Client: How can a minibinder grip a surface that mixes greasy side chains with charged and polar ones, which are costly to strip of water? My target is sarcosine oxidase subunit gamma from a Rhodospirillaceae bacterium.

Target: MPETPSRRSALDQFSRGMEPNDLIRERTGLWIQRLYAPNGVPGLALPEQPNTASSKDGLHAFWVAPGEWLLVADQAKDIASAAQNKLSDLSHARTVFRLEAATARDILAKSCPLDLRLEKFPPGHCAQSGLGSLSPVSILVHHLEDGSHMDLYVPRSYGQHVYAWLVDGTH

Starting binder: MTPEELMEELREKIEQMKKMGIPDEQISSVANYAFFEEIERDMPDLSEEEKEKLKKKLDEMKKEILK

Consultant: The site lies across strands and loops. Binder helix 1 meets the target's Pro66 and Glu68, while helix 2 passes its Gln128, Arg94 and Arg34. All structures and effects here are computed predictions, with no binding measurements behind them.

Client: What does Tyr33Phe + Glu37Leu do?

Consultant: It is predicted to bind more tightly and becomes the reference. Binder position 33 loses its hydrogen bond to target Arg94 but still packs there and on Gln128. Leu37 trades a salt bridge with target Arg34 for packing. Nonpolar contact may suit this patch, though neither substitution is tested alone.

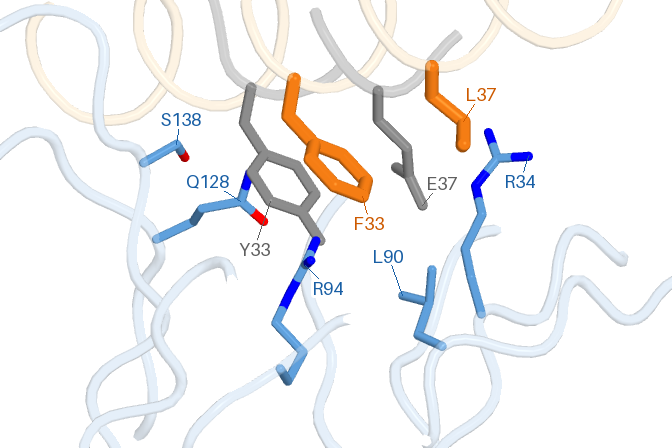
Tyr33Phe + Glu37Leu near target Arg34, Arg94 and Gln128, with old side chains gray, new ones orange and target residues blue. Dashes in these pictures mark polar contacts in a single prediction; the discussion ignores those that don't recur across predictions.

Client: And Lys13Ala + Ile22Leu?

Consultant: Predicted binding is far weaker, and no reliable pose emerges. In the reference, binder Lys13 pairs with target Glu68, and Ile22 rests on target Pro50 and Trp63. Alanine cannot keep that salt bridge.

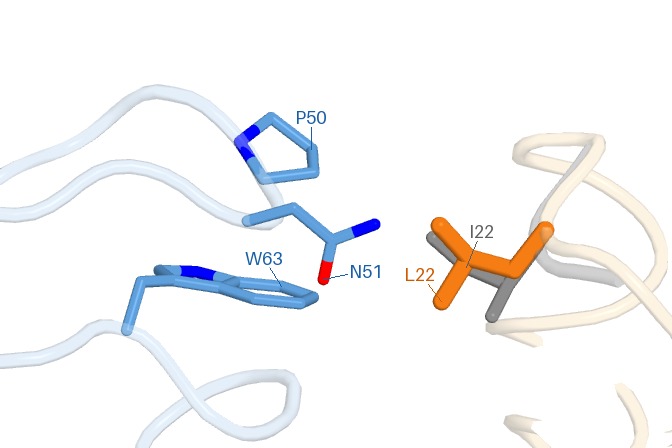
Ile22Leu beside target Pro50 and Trp63.

Client: Lys13Phe + Ile22Val?

Consultant: This too is predicted to bind far more weakly, with its placement uncertain. Phenylalanine offers target Glu68 no charge, and valine shortens the side chain facing Pro50 and Trp63. Either could matter.

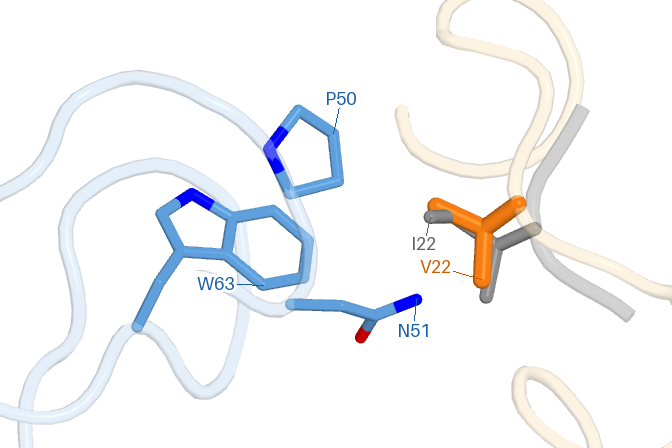
Ile22Val with target Pro50, Asn51 and Trp63.

Client: What about Lys13Glu + Ser29Thr?

Consultant: Far weaker binding is expected, without a trustworthy structure. Glutamate would put like charge near target Glu68, while threonine might disturb the serine's hydrogen bonds to target Ser129 and Ser138.

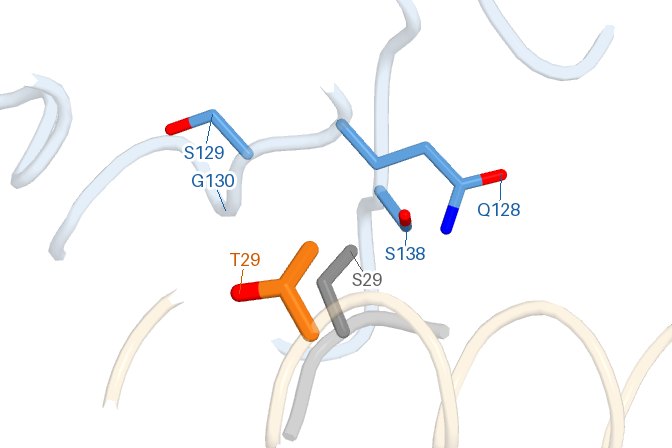
Ser29Thr near target Ser129 and Ser138.

Client: Ser29Asn + Phe33Glu?

Consultant: Predicted binding is about the same, so the reference stays. Binder Asn29 loses those hydrogen bonds but still touches target Ser129. Glu33 exchanges ring packing for a salt bridge with target Arg94, which may compensate.

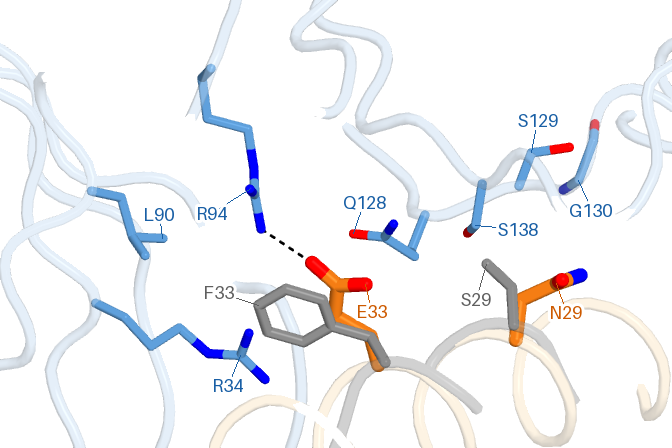
Ser29Asn + Phe33Glu near target Arg94, Gln128 and Ser129.

Client: Lys13Glu + Gln26Leu?

Consultant: The mutant is predicted to bind far more weakly and cannot be placed reliably. The charge facing target Glu68 is again reversed, and leucine cannot make the glutamine's hydrogen bond to target Asn51.

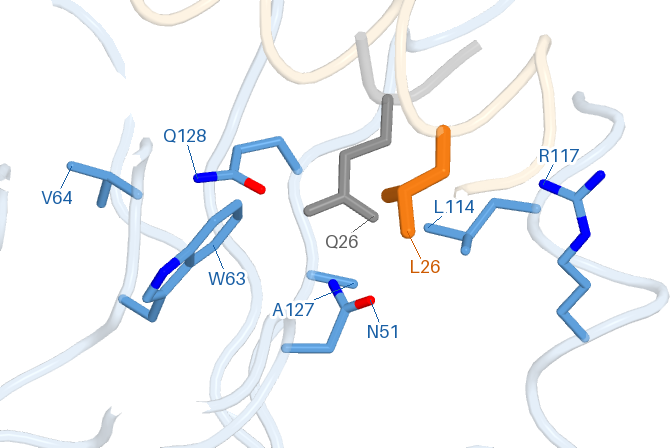
Gln26Leu near target Asn51 and Trp63.

Client: How about Gln16His + Met20Asn?

Consultant: Far weaker, by prediction, with no dependable pose. Both original residues lean on target Pro66, and the methionine also reaches Trp63. A short, polar asparagine probably covers those rings poorly, though histidine may contribute.

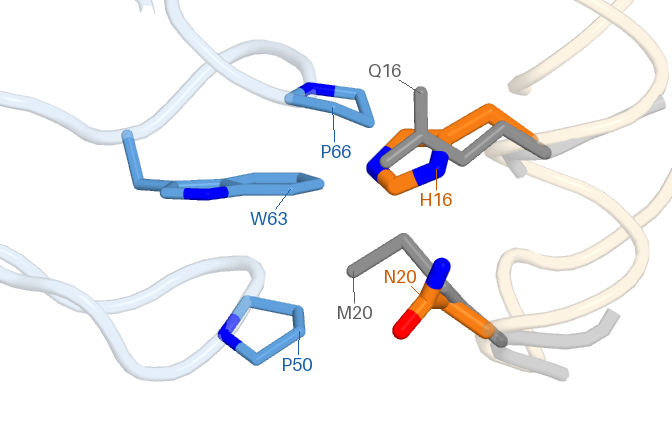
Gln16His + Met20Asn, overlaid on the reference pose, with target Pro50, Trp63 and Pro66.

Client: Ala34Leu + Lys57Arg?

Consultant: This is predicted to bind far more tightly and is the new reference. Binder Ala34 had no consistent contact, whereas leucine reaches target Glu68. Binder Lys13 gains a hydrogen bond to the target's Pro66 backbone and leaves its like-charged Arg34, while Phe33 picks up target Val64. Position 57 makes no lasting contact either way, so gap filling by leucine is the likelier, unproven, cause.

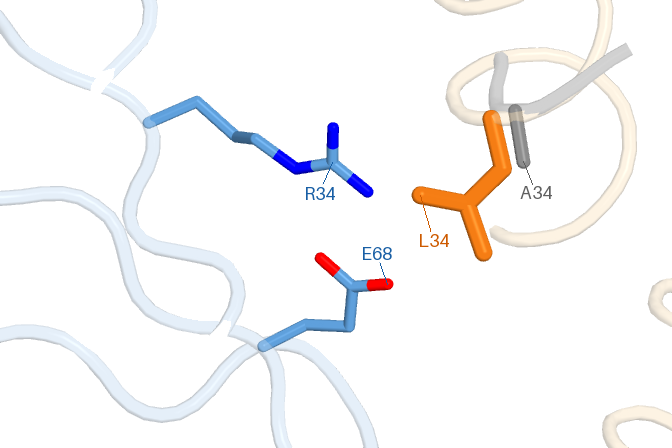
Ala34Leu with target Arg34 and Glu68.

Client: Val30Gln + Phe33Ile?

Consultant: Modelled binding is far weaker, and the pose is unresolved. Binder Val30 and Phe33 both touched target Gln128, with the ring also against Val64 and Leu90. Adding polarity while removing the ring plausibly undoes that packing.

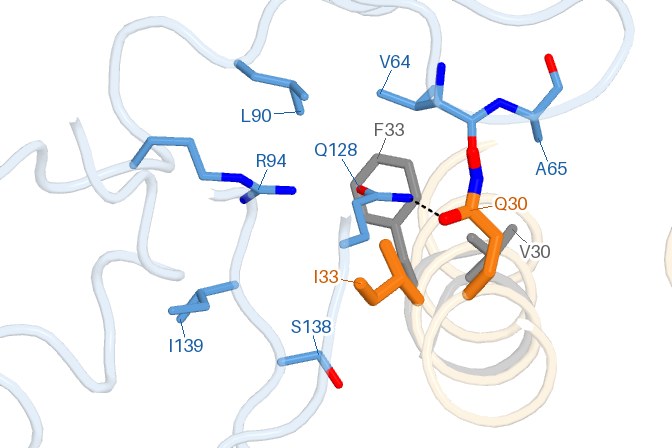
Val30Gln + Phe33Ile near target Val64, Leu90 and Gln128.

Client: And Val30Ile + Glu38Asp?

Consultant: The prediction is tighter binding, so both are carried forward. Binder Ile30 keeps target Gln128 and adds Trp63 and Ala65, while Phe33 gains Ser138, Ile139 and Leu140. A few contacts elsewhere lapse. Asp38 preserves the salt bridge to target Arg34, suggesting that isoleucine's extra carbon matters more.

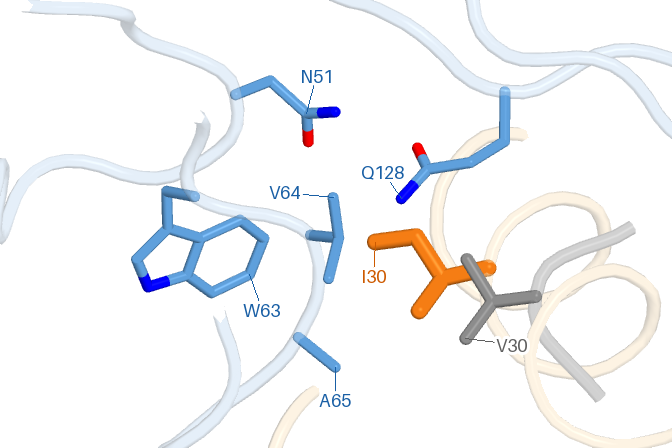
Val30Ile near target Trp63, Ala65 and Gln128.

Client: Leu34Met + Phe36Leu?

Consultant: Little change in binding is predicted, and the reference holds. Binder Met34 keeps the leucine's current contact with target Ala65 and adds Glu68, but Leu36 only grazes target Pro136 and Ser138, where the ring packed. Gains and losses may cancel.

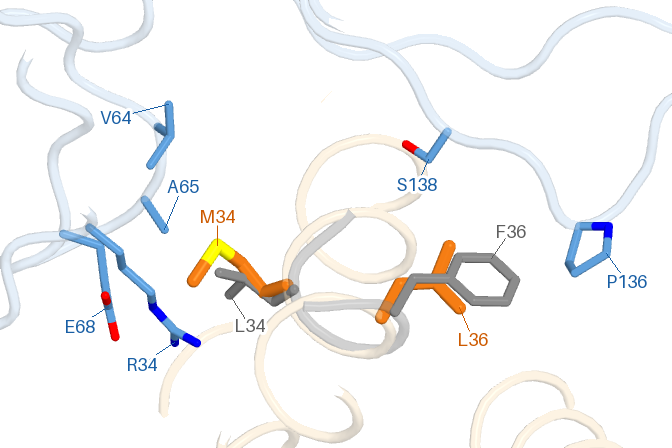
Leu34Met + Phe36Leu near target Ala65, Glu68, Pro136 and Ser138.

Client: Phe33Leu + Asp38Ser?

Consultant: It is predicted to bind far more weakly. Of the ring's target partners, binder Leu33 retains only Gln128, and Ser38 forfeits the salt bridge to target Arg34. Binder Ile30 and Leu34 also lose target Ala65, so the packing seems to loosen broadly.

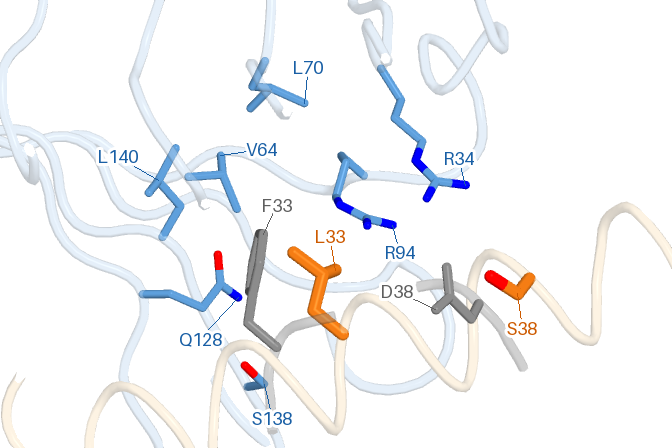
Phe33Leu + Asp38Ser near target Arg34, Val64, Gln128 and Leu140.

Client: Lys13Phe + Phe33Ile?

Consultant: Expected binding is again far weaker. Binder Phe13 touches target Pro66 but loses the lysine's hydrogen bond and salt bridge. Ile33 misses target Val64, Ile139 and Leu140, and binder Glu40 loses its salt bridge to target Arg94.

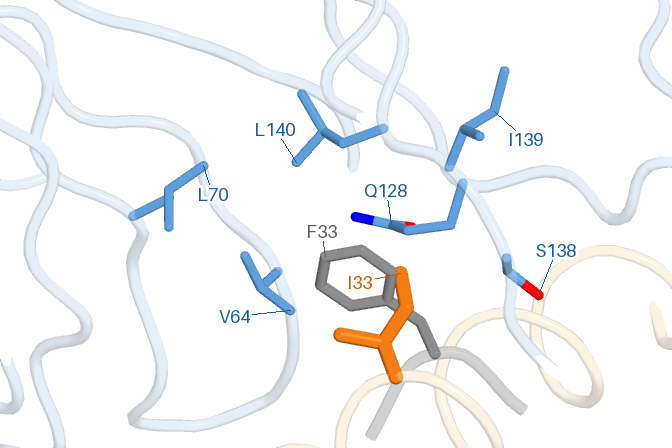
Phe33Ile near target Val64, Ile139 and Leu140.

Client: Ile22Phe + Ile30Gln?

Consultant: The pair is predicted to bind far more weakly. Binder Phe22 still packs on target Pro50 and Trp63. Gln30 hydrogen bonds to the target's Val64 backbone but gives up packing on Trp63, Ala65 and Gln128, apparently a poor trade.

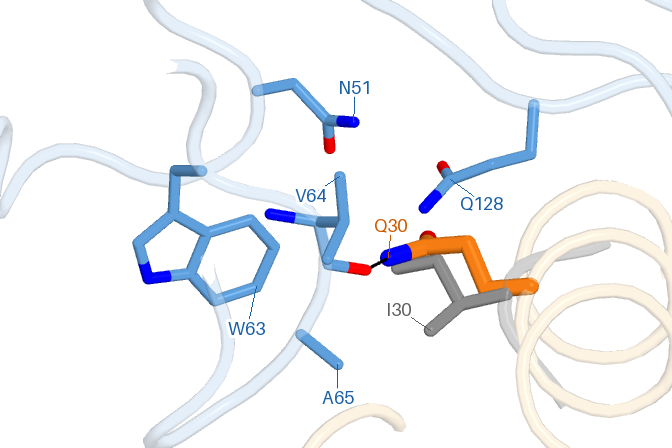
Ile30Gln near target Trp63, Val64, Ala65 and Gln128.

Client: Asn32Ser + Phe33Trp?

Consultant: Here the prediction is weaker binding. Binder position 32 merely brushes target Ser138 in both forms. Trp33 keeps most of the ring's contacts and adds a backbone hydrogen bond to Ser138, but loses target Val64, while binder Ile30 loses target Gln128. The larger ring may fit awkwardly.

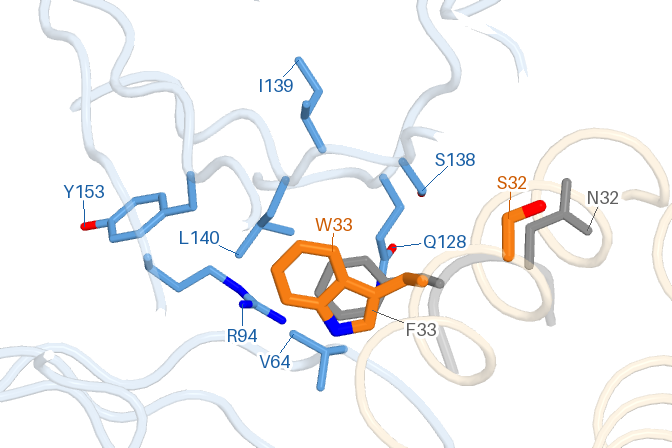
Asn32Ser + Phe33Trp near target Val64, Gln128 and Ser138.

Client: Glu25Gln + Gln26Tyr?

Consultant: Computed binding hardly moves, and neither is kept. Binder Gln25 turns a glancing contact with target Pro113 into a hydrogen bond to its backbone. Tyr26 packs on target Asn51 instead of hydrogen bonding, so that bond looks replaceable.

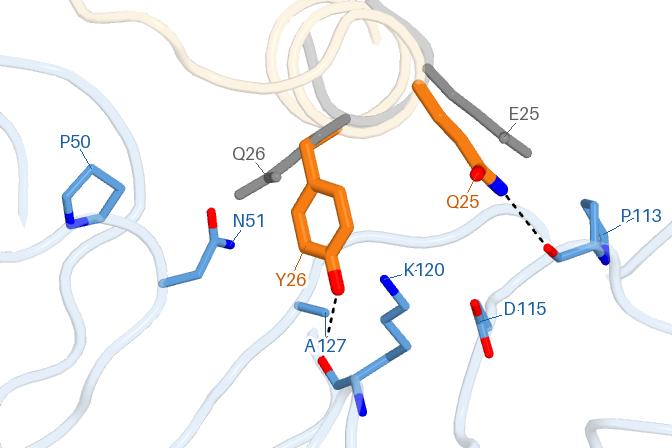
Glu25Gln + Gln26Tyr with target Asn51 and Pro113.

Client: Ser29Asn + Asn32Asp?

Consultant: This is predicted to bind about as tightly as the reference, which stands. Binder Asn29 still packs on target Gln128 and adds a hydrogen bond to its backbone, while position 32 still skims target Ser138. The new bond may only repay the cost of shedding water.

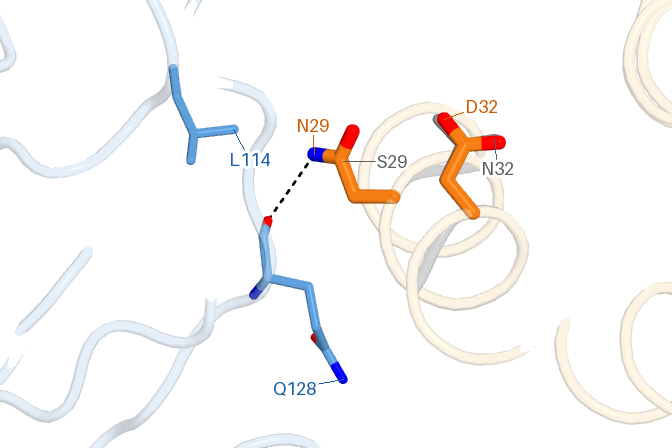
Ser29Asn + Asn32Asp near target Leu114 and Gln128.

Client: Which design comes out best?

Consultant: The one carrying Val30Ile + Tyr33Phe + Ala34Leu + Glu37Leu + Glu38Asp + Lys57Arg. It has a confidently modelled interface and is predicted to bind far more tightly than the start.

Final binder: MTPEELMEELREKIEQMKKMGIPDEQISSIANFLFFLDIERDMPDLSEEEKEKLKKRLDEMKKEILK

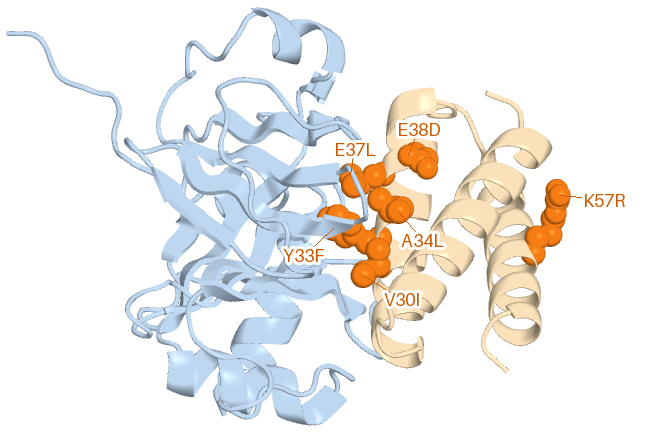
The final complex, with the target pale blue, the binder pale orange and changed side chains as orange spheres.

Client: So what does this target want?

Consultant: The predictions favor a nonpolar face on binder helix 2: Ile30 against target Trp63 and Ala65, Phe33 against Val64, Ile139 and Leu140, leucine or perhaps methionine at 34, and Leu37 against Arg34 and Leu90. Binder Met20 and Ile22 cover target Pro66 and Pro50. Around that face, they favor complementary charges, with binder Lys13 at target Glu68, Asp38 at Arg34 and Glu40 at Arg94. Binder positions 25, 26, 29 and 32 tolerate some polar alternatives.

They argue against replacing Lys13, putting glutamine at 30, or using leucine, isoleucine or tryptophan at 33, although glutamate there is tolerated in an earlier reference. Because every mutant pairs substitutions, each single-position preference remains an inference.